# Reading a nanobody interface with a helix-turn-helix protein

The target is a helix-turn-helix domain protein from Salinibacter ruber: MITGPLVPGLLTFLPSPTETMNTDITESSGNVFRDLGFDGGEAESLRVRARLMAPLERFLRKQGITQAEAADGLDTTQARISALMNGKIQAFSIDALINMLDRAGLEVDVNVRPKNT

The starting binder is a nanobody: EVQLVESGGGLVQPGGSLRLSCAASGVTGSIQKMGWFRQAPGKGREFVATHEKGLNGGRTNYADSVKGRFTISRDNAGNSVYLQMNSLRAEDTAVYYCLFSVRRSPNTVERVDYWGQGTQVTVSS

This is the structural model for those sequences.
């Protein structure tokens, strides 16, 4: 979804814990991770991480740089960049993603509101 | 093998300016941070300014005591770092040290810090 059907190349979003995402994403208005059986707190964390990862991945693809160059600029390893580009959401904490976004020059805005009943 | 050479220190009157330079040679790997620290007599070494690498121009940080008076910069090759010090005050008197923090391998996040020998800055009338 967020990392899946986007330009250019790979538009895949594959959540865990089963390492399998149901490809029947039928326009759920909710959290796909909750639909896959993660509990509420974990599902929300995964949703937030996915939303942070998608723009970072798109930014890196636009740079036209190698994974080695991206690792150098984001102060991380090539293995971590590969995990990012392959949508390995559970490999990253929110803190790590915010730090990487900062080094990429991307600003994060956060909105919190009551849940719908 | 890695050599950091500071220059540009000296004696200057209050309100004056100095420009410090630090050139690195023999560095293998990626320089992730460059910076300046200082040590006044009888005190510990204190942070002055840093520049950290990033994909969108990087990031500078300054100690509150020098904001607006000091400017850190680097050359395009990334092997030299500079500190433009304006509006100098007596409390800026110290030995100034440059720092390069280097990641020596693309396979690790570990850093090696290299320090220069120091250059004396004295602000006195």

The target site includes helical residues F59, A71 to L74 and D102 to A104, and loop residues I65, D75 and T76. Numbering is sequential along each chain, not by antibody convention, and both chains have an R103.

All structures and binding effects here are computed, not measured. Each mutant is compared with the incumbent, the best design so far.

## CDR2 and CDR1

Binder K53 makes a salt bridge with target D72 and a backbone hydrogen bond to target R103. Is K53Y worth making?

Result: Probably not; binding is predicted to fall. The mutant cannot be placed reliably, but losing the positive charge beside D72 is a plausible cause.

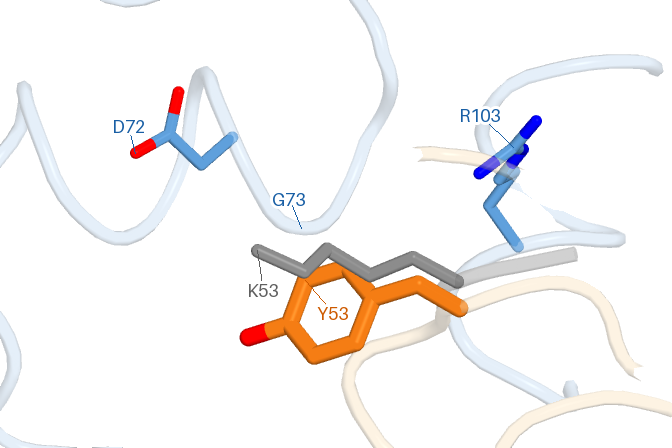
K53Y beside target D72, G73 and R103, with the old side chain gray, the new one orange and target residues blue. In every panel, a dashed line is a polar contact in that particular model; the discussion ignores those that don't recur across predictions.

Binder E52 forms a salt bridge with target R103. Does E52T leave binding unchanged?

Result: Yes, predicted binding is about the same, so the incumbent stays. Threonine rests against the arginine, suggesting that the charge pair is dispensable.

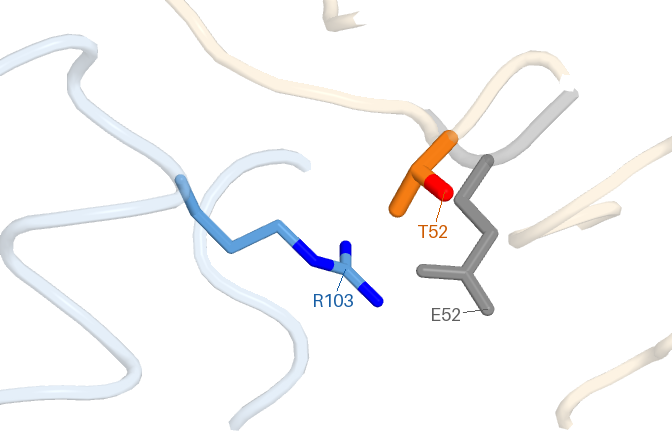
E52T beside target R103.

Binder G54 only grazes target G73 and R103. What is the expected effect of G54Y?

Result: It is expected to enhance binding, and this mutant becomes the incumbent. Tyrosine lies against target D102 and R103 and hydrogen-bonds to D102, probably covering surface that glycine leaves bare. Binder L55 and P106 gain backbone hydrogen bonds to target G73 and Q78, respectively.

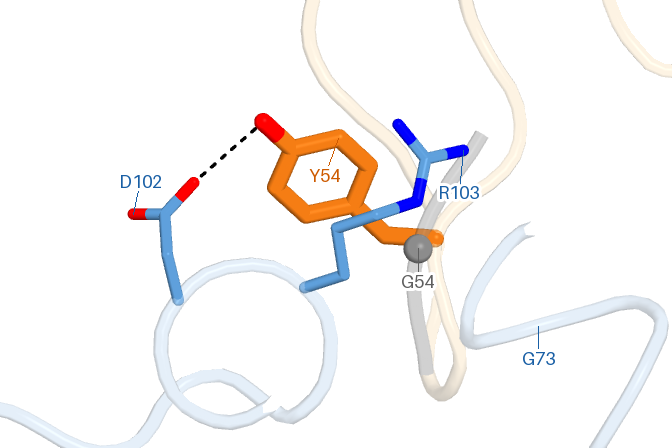
G54Y with target G73, D102 and R103.

Binder S30 hydrogen-bonds to target D72. Is S30I worth it?

Result: Probably not; weaker binding is predicted. Isoleucine touches D72 but has no hydroxyl to offer it, and binder K53 loses its salt bridge there. This acid seems to prefer a polar neighbor.

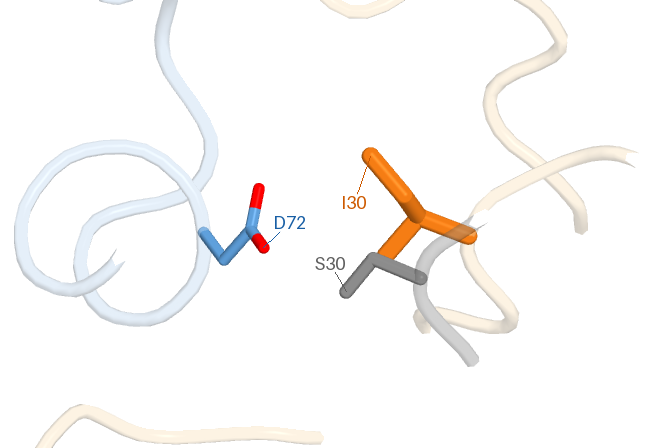
S30I beside target D72.

Binder N56 hydrogen-bonds to target Q63 in the incumbent. Does N56V leave binding unchanged?

Result: No, predicted binding rises sharply, and V56 is carried forward. Valine nestles against target F59, A104 and G105, with a backbone hydrogen bond to target R103. Covering this nonpolar patch apparently outweighs losses that include the bond from binder Y54 to target D102.

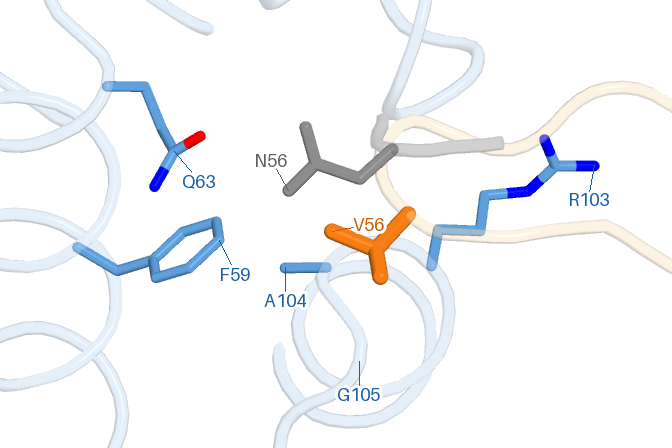
N56V with target F59, Q63, R103, A104 and G105.

## CDR3 and CDR2

Binder P106 shares a backbone hydrogen bond with target Q78. What should we expect of P106T?

Result: Essentially no effect on binding is expected, so proline stays. Threonine keeps that bond, also hydrogen-bonds to Q78 separately, and touches target A68. The contacts do not explain why these additions bring no gain.

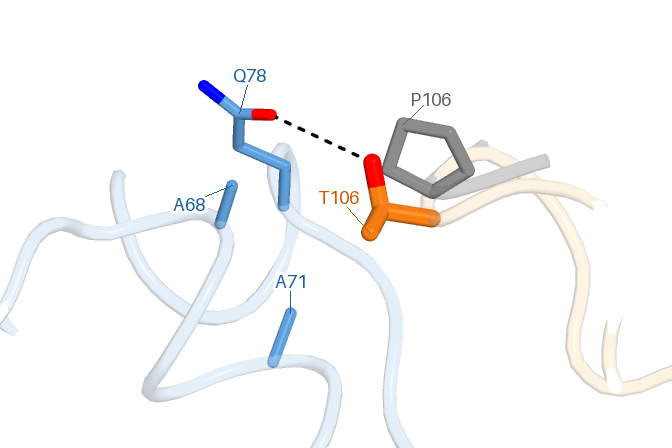
P106T with target A68, A71 and Q78.

Binder Y54 now leans on target R103. Is Y54I worthwhile?

Result: Probably not; binding is predicted to fall steeply. Isoleucine still touches the arginine, but binder V56 loses its backbone bond there and its contact with target A104. A flat ring may support this loop's fit better than a branched side chain.

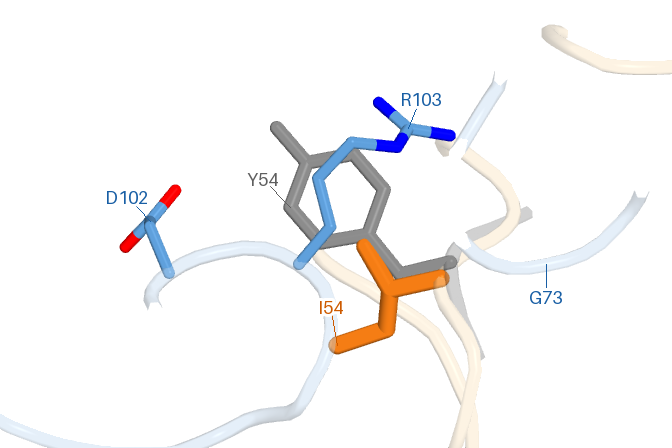
Y54I with target G73, D102 and R103.

The binder's own R103 hydrogen-bonds to the backbone of target A71 and T76 and pairs with the charge of D72. Does R103K leave binding unchanged?

Result: Yes, roughly, by prediction, and arginine is retained. Lysine makes the same interactions, so another long, positive hydrogen-bond donor appears sufficient.

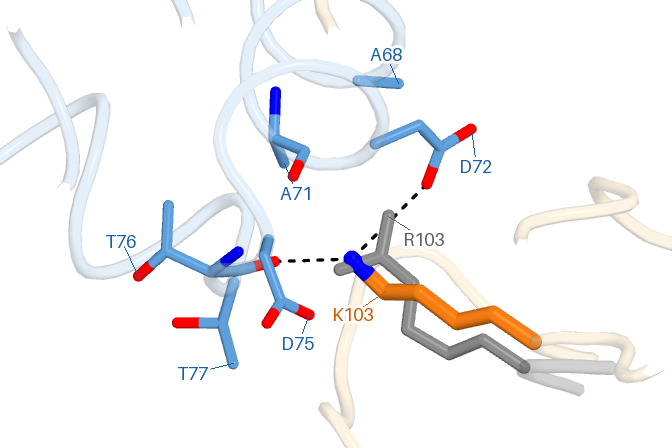
Binder R103K with target residues including A71, D72 and T76.

Binder L55 sits against target I65, G73 and L74, while its backbone bonds to those of target G73 and R103. What is the expected effect of L55N?

Result: It is expected to diminish binding greatly. No dependable bound arrangement emerges, perhaps because a polar amide is a poor match for this nonpolar pocket.

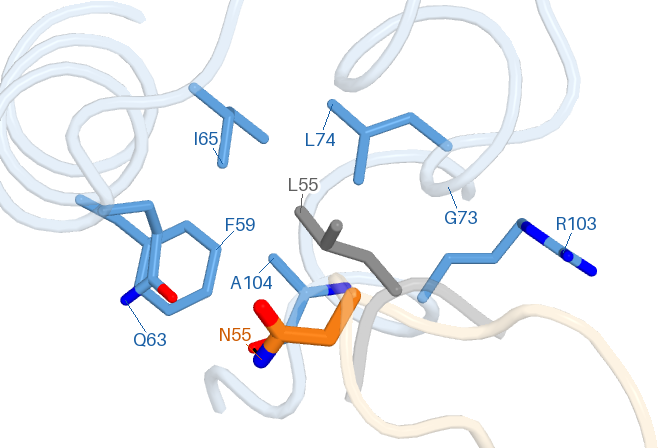
L55N with target residues including I65, G73, L74 and R103.

## Around target D72 to T76

Binder V109 rests on target T76. Is V109I worth making?

Result: Not for binding; little change is expected, and valine stays. Isoleucine touches the same threonine, and its extra carbon seems to find nothing useful.

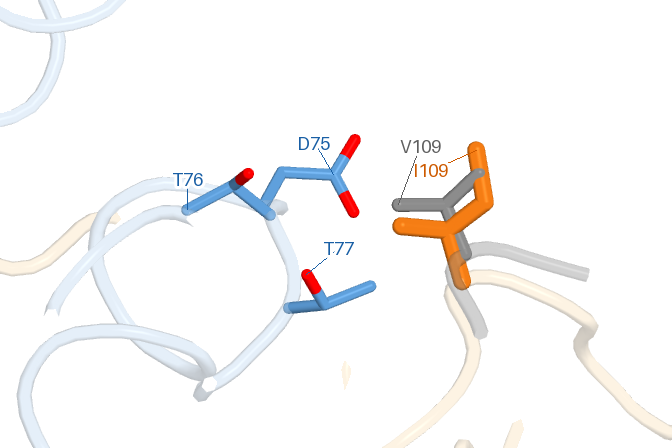
V109I with target D75, T76 and T77.

Binder Q32 hydrogen-bonds to target D72. Does Q32H leave binding unchanged?

Result: Yes, modelled binding is about level, so the incumbent stands. Histidine trades that bond for contact with target D75, apparently an even exchange.

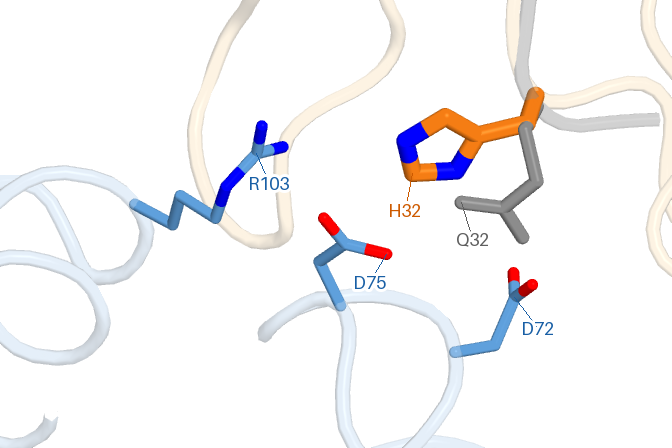
Q32H with target D72, D75 and R103.

Starting from the same glutamine and its bond to target D72, what should we expect of Q32K?

Result: Stronger binding is expected, and K32 joins the incumbent. Lysine hydrogen-bonds to the backbone of D72, while binder E52 loses its salt bridge with target R103. Positive charge near target D72 and D75 may help, although the lysine forms no salt bridge here.

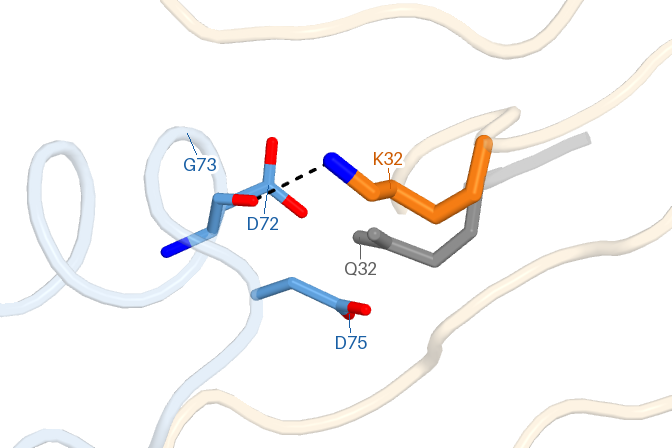
Q32K with target D72, G73 and D75.

Binder V112 has no consistent contact with the target. Is V112T worth it?

Result: Not for binding; no real change is predicted, and valine stays. Threonine makes no lasting contact either, which probably explains the indifference.

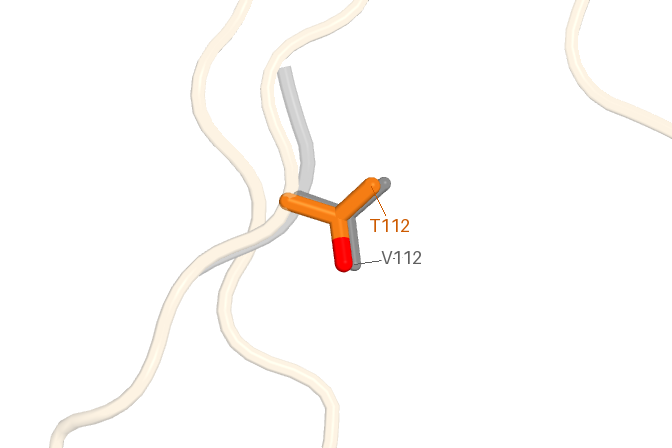
V112T, with no target residue close enough to draw.

## The pocket at target I65, G73 and L74

Binder L55 still contacts target I65, G73 and L74. Does L55D leave binding unchanged?

Result: No, predicted binding drops sharply. The complex cannot be modelled with confidence, but burying a negative charge among nonpolar groups is likely to be costly.

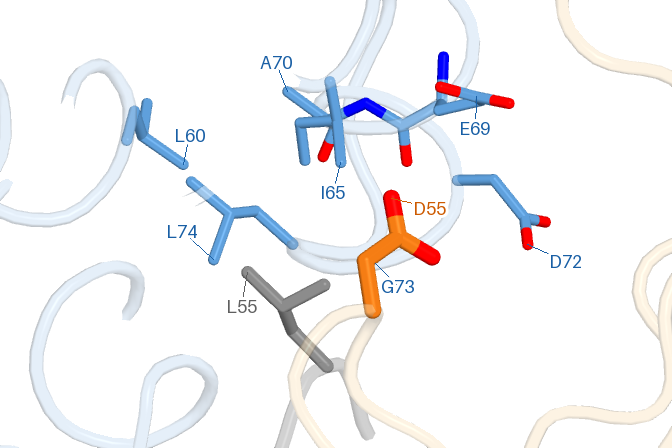
L55D with target residues including I65, D72, G73 and L74.

L55I puts an isomer of leucine in the same pocket. What is its expected effect?

Result: It is expected to weaken binding greatly. Isoleucine keeps the backbone bonds and touches target F59, G73 and L74, but misses I65. Shape seems to matter as well as hydrophobicity, since isoleucine branches closer to the backbone.

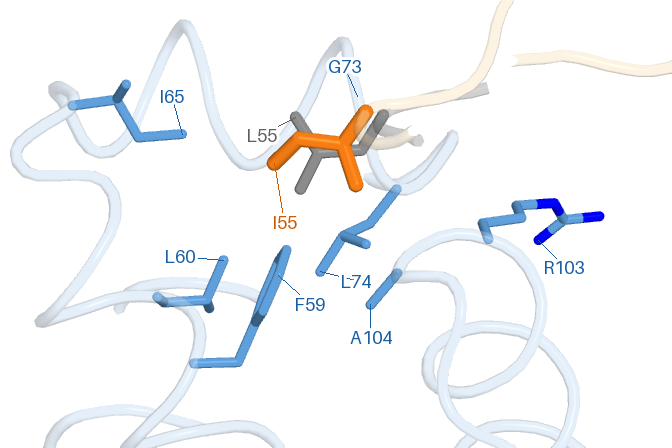
L55I with target residues including F59, I65, G73 and L74.

Is L55T, which replaces that leucine with a smaller, hydroxyl-bearing residue, worthwhile?

Result: Probably not; a large loss of binding is predicted. Threonine keeps the backbone bonds, touches target F59 and G73, and adds a hydrogen bond to the G73 backbone. It loses target I65 and L74, suggesting that polar contact cannot replace leucine's reach.

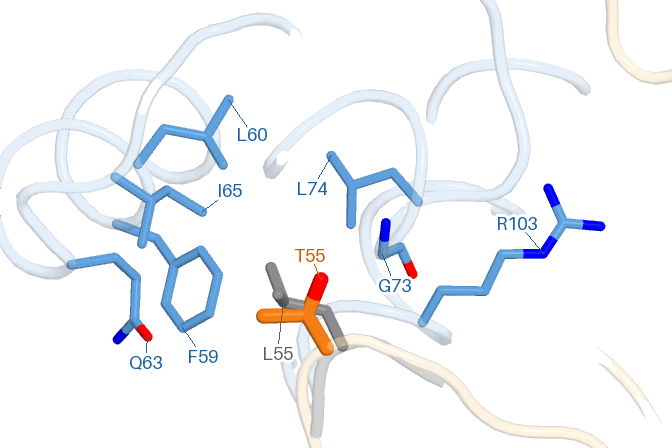
L55T with target residues including F59, I65, G73 and L74.

## The backbone at target A71 and T76

In the incumbent, binder R103 hydrogen-bonds to the backbone of target A71 and T76. Does R103F leave binding unchanged?

Result: No, computed binding falls a long way. Phenylalanine lies against target D75, and binder P106 loses its contacts with target A68 and Q78. The likely problem is that the ring cannot donate arginine's hydrogen bonds.

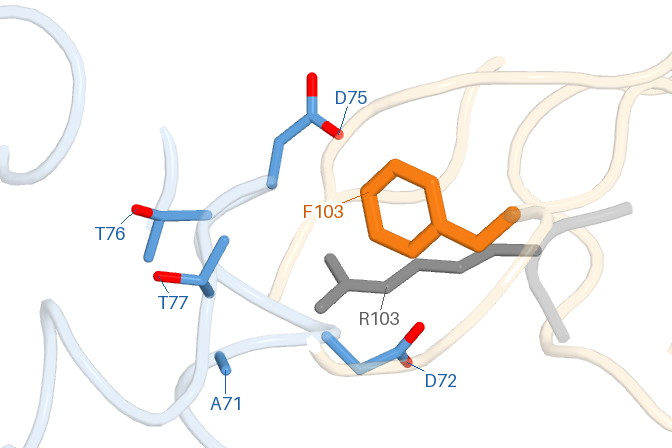
Binder R103F with target A71, D72, D75, T76 and T77.

What should we expect when R103L replaces the same backbone-binding arginine?

Result: Much weaker binding is expected. Leucine merely brushes target D72, and binder V109 loses target T76. A new salt bridge from binder K32 to target D75 apparently cannot make up for the missing hydrogen bonds.

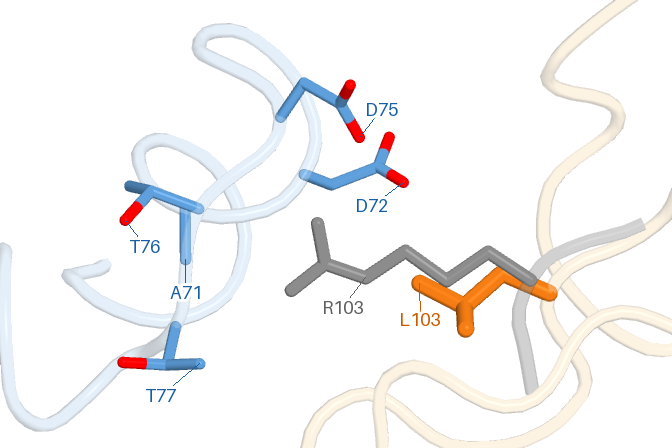
Binder R103L with target A71, D72, D75, T76 and T77.

## The whole interface

The best design carries Q32K, G54Y and N56V: EVQLVESGGGLVQPGGSLRLSCAASGVTGSIKKMGWFRQAPGKGREFVATHEKYLVGGRTNYADSVKGRFTISRDNAGNSVYLQMNSLRAEDTAVYYCLFSVRRSPNTVERVDYWGQGTQVTVSS

It is predicted to bind far better than the starting nanobody, with moderate confidence in the modelled interface.

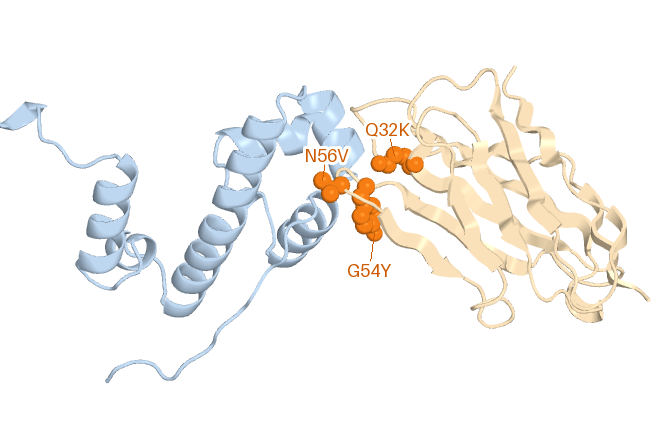
The final complex, with the target pale blue, the binder pale orange and side chains that differ from the start as orange spheres.

So what does this target want? The predictions favor a closely fitted CDR2: tyrosine at binder position 54 against target R103, leucine at 55 reaching target I65 and L74, and valine at 56 over target A104 and G105. Around the acidic stretch from target A71 to T76, they favor hydrogen-bond donors: serine at binder position 30, lysine at 32, and arginine or lysine at 103.

Binder positions 52, 106, 109 and 112 tolerate the substitutions tried, without predicted gain. The predictions argue against tyrosine in place of binder K53 and isoleucine at 30, and most strongly against isoleucine at 54, polar, charged or beta-branched residues at 55, and nonpolar residues at binder position 103.